User: What surface of the Txe/YoeB family addiction module toxin from Longimicrobium sp. does this nanobody cover?

Target: MSSSGSIMTAAKRRADEPATSPAVPKEDRQAIVFSRFRQDLAWWIGSSPRTALRVMRLVEEIVRDPYFGTGKPEGLKHDKLGSWSRRITDSDRLIYLVQGASVYFLAARWHYERR

Starting nanobody: QVQLQESGGGLVQAGGSLRLSCAASGSTEYVFARGWYRQAPGKEREQVAGILTDGTTTYADSVKGRFTISRDNDTVYLQMNSLKPEDTAVYYCAAVSLGAPGGSGIYYYWGQGTQVTVSS

In silico complex, binder last:
Amino acid sequence: MSSSGSIMTAAKRRADEPATSPAVPKEDRQAIVFSRFRQDLAWWIGSSPRTALRVMRLVEEIVRDPYFGTGKPEGLKHDKLGSWSRRITDSDRLIYLVQGASVYFLAARWHYERR
Amino acid sequence: QVQLQESGGGLVQAGGSLRLSCAASGSTEYVFARGWYRQAPGKEREQVAGILTDGTTTYADSVKGRFTISRDNDTVYLQMNSLKPEDTAVYYCAAVSLGAPGGSGIYYYWGQGTQVTVSS
């Protein structure tokens, strides 16, 4: 197990992090789950259980570090509240908002391009 | 559709207090945030205070310690204490909503605005 260097060099780059993000102890932030998110997750459970599992993996990553991880963390443009997104699929996003010690999970079936 | 109705603005001397109210009606199921914004002449509209559905609040640095946002059911309040001439602005209440499941968009709904004037 001597290849720890390659794991370290493969670490993902941090997304645009707010200047006020604290360097705090490694505790999960609380997850607050909105009704739209619950409905979206239930939809994934019924239609694509694999995608529902990915949603939950993203939730686990986000509560540990909302600004770094898989799914290309990005701030939403033109959102005055400072919401963030993660890619679930090519077309679907997980939308969340970070406030203090909590993360608010807003949606898990969010499409940017629609006819 | 969310409709917002504001009240409570007016003229007050510096150091005084005012309480703004904003009642929401309509389709509020996916509203996740309510708040107050203000716009002074020649300036951009800025957030003053916000409240999420779980009660978590945020404040602009310029009003921390003087203003308090609170919510009682569909009505949101802004208690403004120790008012300064710099607080003079039109105050707008806002509701921020997601679309229904399967859709996208973050929708901002605004009241008509209420004038707050703080004289020195």

Reply: It covers the toxin's helical Arg36 and Gln39, strand residues Gln99, Tyr104 and Leu106, and loop residues including Phe34, Leu81, Trp110 and His111. Numbering runs sequentially along each chain, without an antibody scheme. All structures and binding effects here are computed rather than measured.

User: What does the first round, p.Gly105Val in CDR3, do?

Reply: The modelled interface deteriorates. Glycine only grazes target Trp110, while valine packs against it and target Leu76, Ile95 and Tyr112. However, the pose shifts, and binder Leu98, Gly99 and Ala100 lose their hold on target Arg36, which probably outweighs the gain. The starting design remains the template.

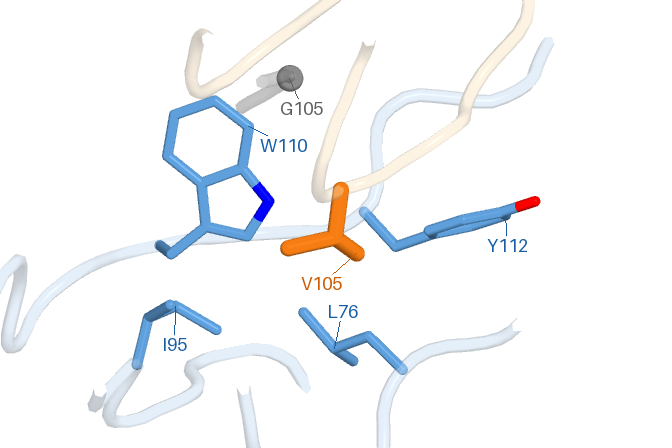
Mutation p.Gly105Val, with the old residue gray, the new orange, and target Leu76, Ile95, Trp110 and Tyr112 blue. Each close-up shows one of several predicted models, with close polar atoms joined by dashes; the description keeps to bonds found in a majority of the models.

User: And p.Tyr108Phe, also in CDR3?

Reply: It is disfavored by the calculation. Tyrosine hydrogen-bonds to target Asp79 and the Lys80 backbone. Phenylalanine lacks the hydroxyl and settles on target Leu81 in a shifted pose, apparently a poor exchange.

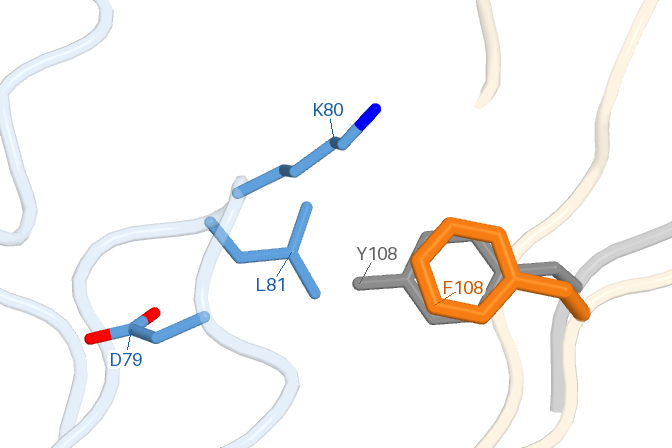
Mutation p.Tyr108Phe beside target Asp79, Lys80 and Leu81.

User: What about p.Asp54Gly in CDR2?

Reply: The modelled interface improves, and this becomes the template. Aspartate packs against and hydrogen-bonds to target Tyr104, while glycine merely brushes it and target Ile32. The binder repositions, bringing its Thr53 and Leu98 onto target Phe34, which may more than repay the lost bond.

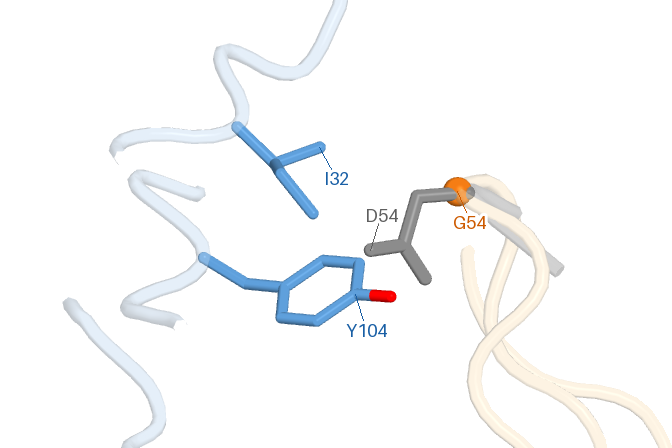
Mutation p.Asp54Gly near target Ile32 and Tyr104, with the old binder laid onto the new pose.

User: How does p.Gly102Ser/p.Ser104Asn fare in CDR3?

Reply: The calculation disfavors the pair. Asn104 keeps serine's bond to the target His111 backbone, Ser102 finds no lasting partner, and binder Pro101 comes off target Arg36. This round alone cannot separate the two mutations.

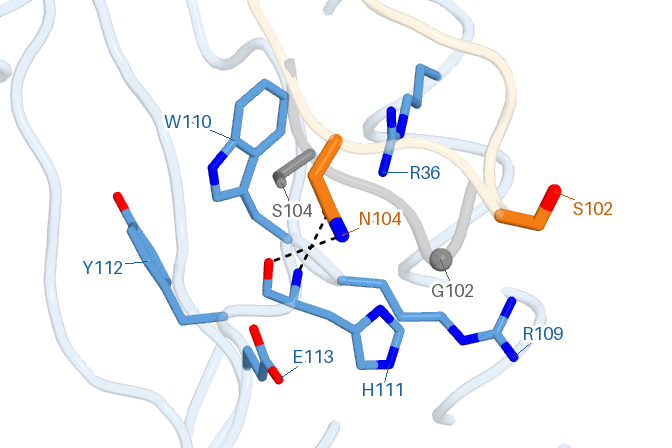
Mutations p.Gly102Ser/p.Ser104Asn with target Arg36, Arg109, Trp110 and His111.

User: What happens with p.Gly50Arg in CDR2?

Reply: It is favored and joins the template. Glycine hardly reaches target Ile7 and Met8, whereas arginine lies against target Leu81 and hydrogen-bonds to target Gln99, which binder Thr58 now bonds to as well. A long chain with a polar tip seems suited to this mixed patch.

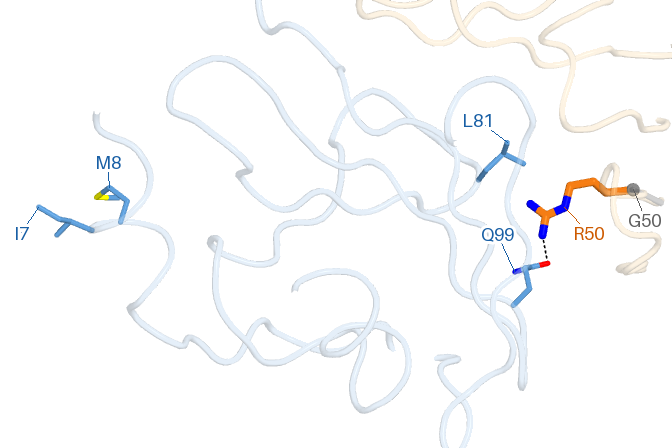
Mutation p.Gly50Arg among target Ile7, Met8, Leu81 and Gln99.

User: And p.Arg50Lys at that same position?

Reply: The modelled interface is essentially unchanged, so arginine stays. Lysine retains the bond to target Gln99, though the packing on target Leu81 and binder Thr58's bond disappear. A long hydrogen-bond donor may be what matters.

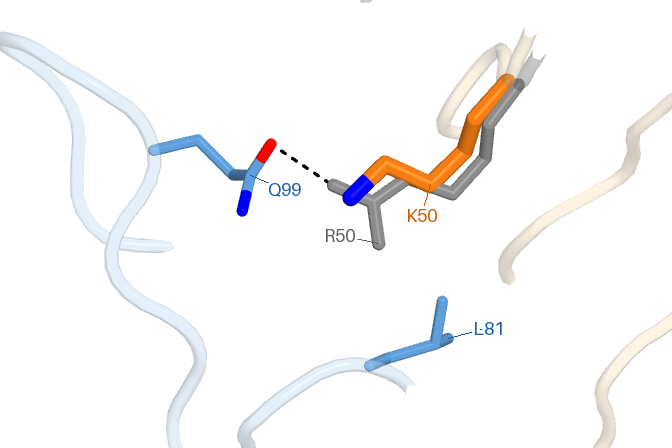
Mutation p.Arg50Lys beside target Leu81 and Gln99.

User: What does p.Ala100Asn do in CDR3?

Reply: The calculation is indifferent, and alanine is retained. Both residues bond to target Arg36 through their backbone, which plausibly makes the side chain unimportant.

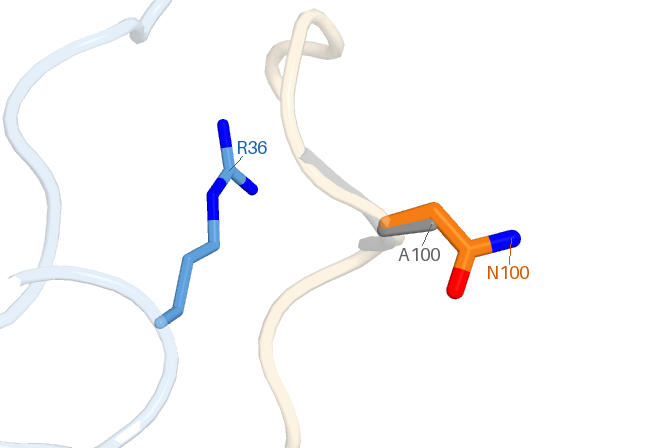
Mutation p.Ala100Asn next to target Arg36.

User: How about p.Leu98Lys/p.Gly102Ser in that loop?

Reply: The modelled interface deteriorates sharply, and the binder cannot be placed reliably. Leu98 normally nestles among target Phe34, Arg36, Leu106 and Trp110. Lysine would put a positive charge in a largely hydrophobic site beside an arginine, a likely cost, although it is not tested alone.

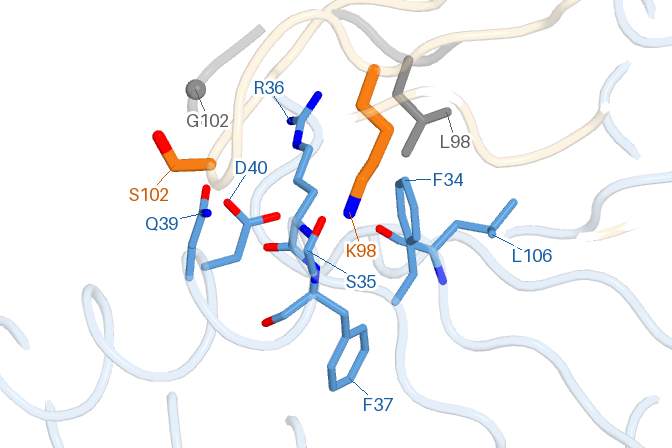
Mutations p.Leu98Lys/p.Gly102Ser laid onto the earlier pose, near target Phe34, Arg36 and Leu106.

User: What does p.Gly102Ser do by itself?

Reply: It is disfavored, though less severely, suggesting that Lys98 adds damage in the previous round. Glycine skims target Arg36, Asp40, Arg109 and His111, while serine packs against Arg109 and bonds to His111 through its own backbone. These added contacts do not explain the result; perhaps the loop needs glycine's flexibility.

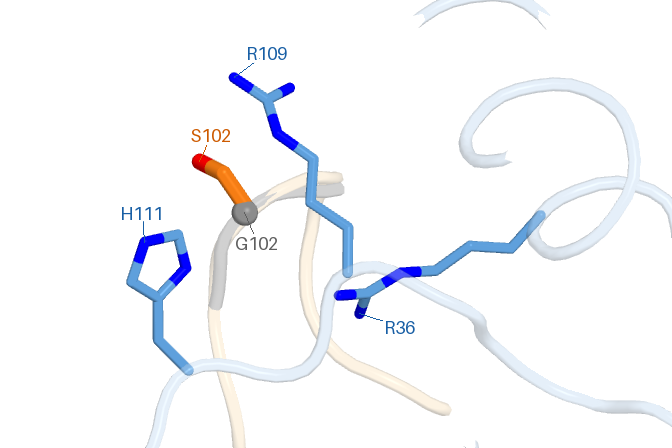
Mutation p.Gly102Ser with target Arg36, Arg109 and His111.

User: And p.Gly102Asp?

Reply: The calculation strongly disfavors it and finds no dependable pose. Despite the nearby target arginines, aspartate fares worse than serine, consistent with a position that has little tolerance for a side chain.

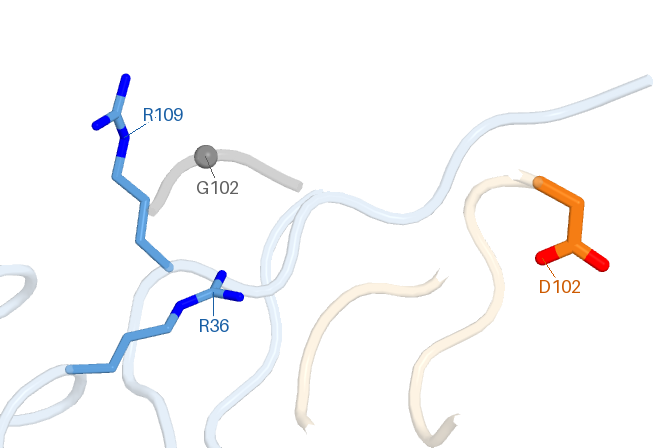
Mutation p.Gly102Asp laid onto the earlier pose, beside target Arg36 and Arg109.

User: What comes of p.Gly103Ser/p.Tyr108Asp, both in CDR3?

Reply: The modelled interface deteriorates. Ser103 preserves glycine's backbone bond to target Arg36, but Asp108 gives up tyrosine's bonds to target Asp79 and Lys80, and binder Thr58 releases target Gln99. A short acid probably suits the vicinity of Asp79 poorly, though either mutation could contribute.

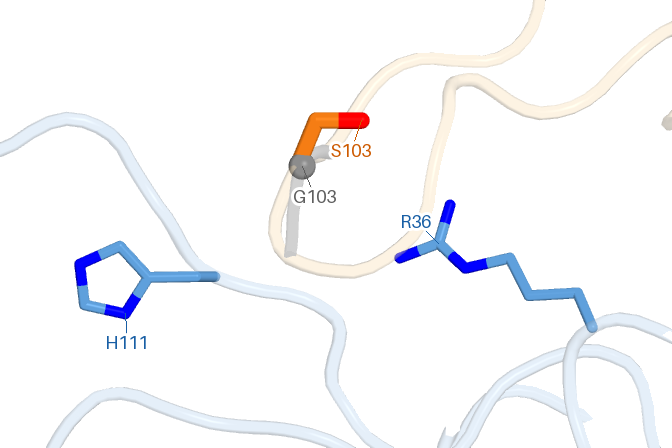
Mutation p.Gly103Ser near target Arg36 and His111.

User: How does p.Tyr30Lys in CDR1 fare?

Reply: It is heavily disfavored. Tyrosine rests against target Phe34, Arg36 and Gln39 and hydrogen-bonds to Gln39, whereas lysine only grazes Phe34. Contacts gained elsewhere apparently cannot replace the ring, and Arg36 may repel the new charge.

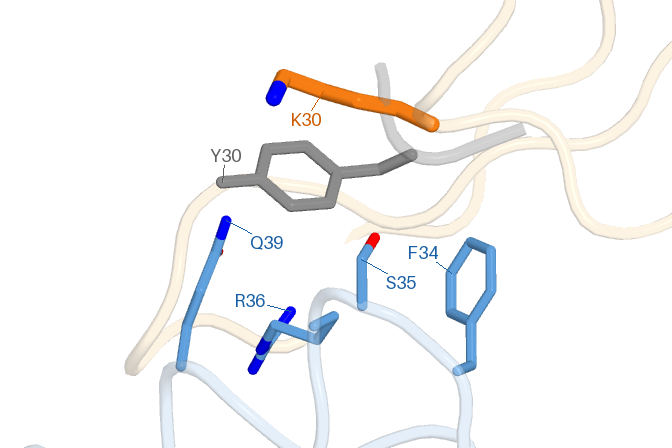
Mutation p.Tyr30Lys with target Phe34, Ser35, Arg36 and Gln39.

User: What about p.Val31Met/p.Val96Asp, spanning CDR1 and CDR3?

Reply: The modelled interface deteriorates greatly. Binder position 31 still scarcely meets target Phe34, and position 96 still sits on target Leu81, so contacts alone give no explanation. Pressing a carboxylate against leucine is a plausible penalty, but neither mutation is isolated.

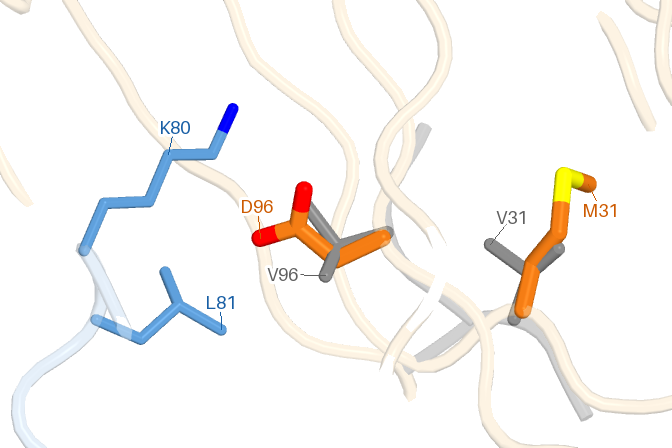
Mutations p.Val31Met/p.Val96Asp with target Lys80 and Leu81.

User: And p.Gly55Gln in CDR2?

Reply: The result is about level, and the template keeps glycine. Either residue only brushes target Tyr104, and losing binder Thr58's bond to target Gln99 has no evident cost.

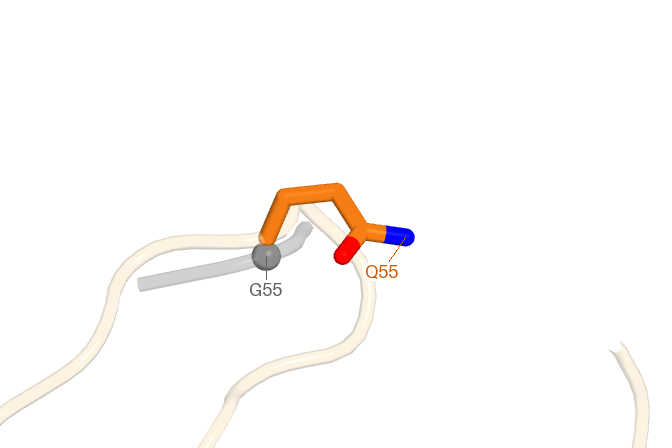
Mutation p.Gly55Gln, with no target residue close enough to draw.

User: What does p.Gly105Met do in CDR3?

Reply: It is strongly disfavored. Methionine reaches target Leu76, Ser85, Arg93, Ile95 and Trp110, far beyond glycine's range, but the pose moves. Binder Tyr30 loses its packing on target Phe34 and its bond to Gln39, and binder Thr56 loses its backbone bond to target Tyr104. As with valine, bulk here seems to disturb more useful contacts.

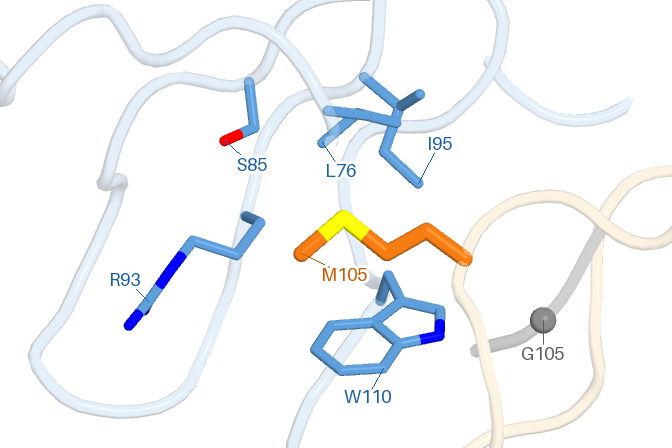
Mutation p.Gly105Met among target Leu76, Ser85, Arg93, Ile95 and Trp110.

User: How about p.Tyr30Lys/p.Gly102Ala?

Reply: The modelled interface deteriorates severely, leaving no trustworthy pose. Lys30 alone is already very costly, presumably by removing the ring from the target helix, so alanine's share is unknown.

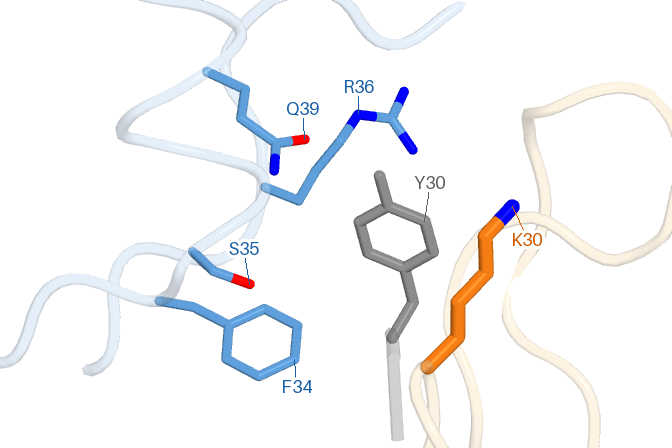
Mutation p.Tyr30Lys beside target Phe34, Ser35, Arg36 and Gln39.

User: What happens with p.Thr56Asp/p.Gly99Ala, in CDR2 and CDR3?

Reply: The calculation favors the pair, and both enter the template. Asp56 keeps threonine's packing and hydrogen bonds with target Tyr104 and adds packing on target Gln99, while Ala99 keeps the backbone bond to target Arg36. Binder Pro101 gains contact with target Gln39, and binder Ile106 settles on target Leu81 as binder Arg50 stops packing there. The benefit could come from either mutation or both.

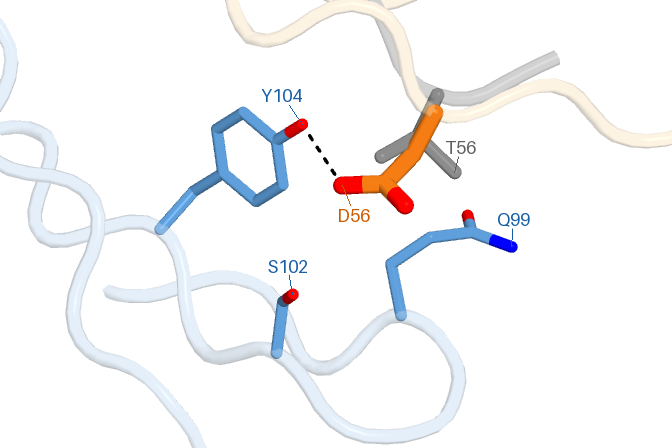
Mutation p.Thr56Asp with target Gln99, Ser102 and Tyr104.

User: And p.Tyr108His in CDR3?

Reply: The modelled interface holds steady, and tyrosine stays. In this template tyrosine leans on target Leu81, and histidine does likewise, although binder Ile106 loses that contact. Another polar ring appears adequate here.

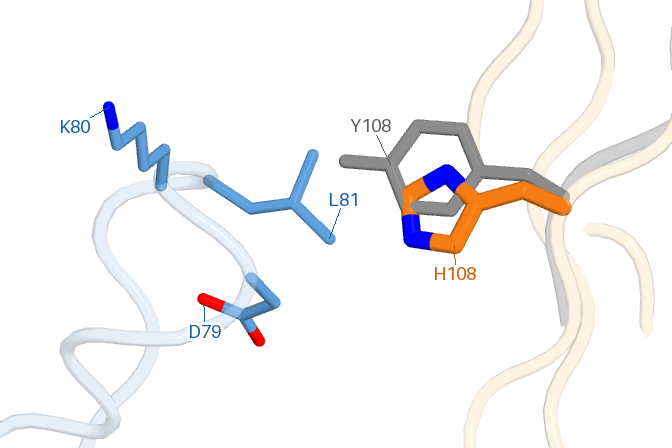
Mutation p.Tyr108His near target Asp79, Lys80 and Leu81.

User: Which design is best overall?

Reply: It is p.Gly50Arg/p.Asp54Gly/p.Thr56Asp/p.Gly99Ala, whose interface is confidently predicted and greatly improved over the start.

Final nanobody: QVQLQESGGGLVQAGGSLRLSCAASGSTEYVFARGWYRQAPGKEREQVARILTGGDTTYADSVKGRFTISRDNDTVYLQMNSLKPEDTAVYYCAAVSLAAPGGSGIYYYWGQGTQVTVSS

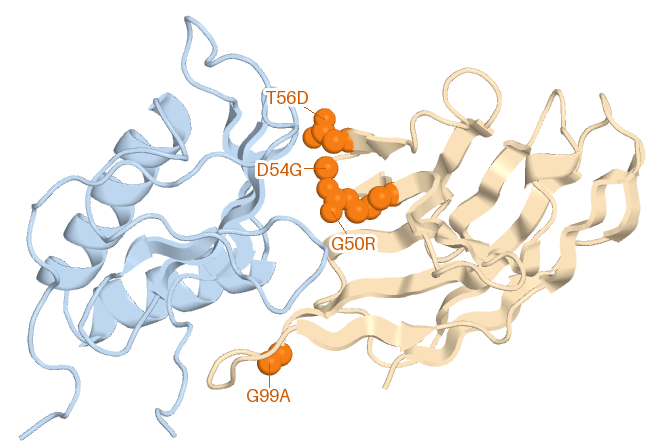
The whole final complex, with the target pale blue, the binder pale orange and side chains that differ from the start as orange spheres.

User: What does this target want from a binder?

Reply: The predictions favor a hydrophobic center, with binder Phe32, Val96, Leu98 and Ile106 covering target Phe34, Leu81, Leu106 and Trp110. Beside it, the binder's aromatic Tyr30 meets target Arg36 and Gln39, the CDR3 backbone bonds to Arg36, and binder Ser104 bonds to target His111.

In CDR2, they favor a long donor, arginine or lysine, at 50 to reach target Gln99, along with glycine at 54. Aspartate at 56 fits against target Tyr104, though it is tested only with Ala99. At binder position 108 they prefer a polar ring, while 55 and 100 tolerate the amides tried.

They disfavor lysine at binder position 30, the variants carrying charge at 96 or 98, and the side chains tried in place of Gly102 and Gly105, even when these add contacts.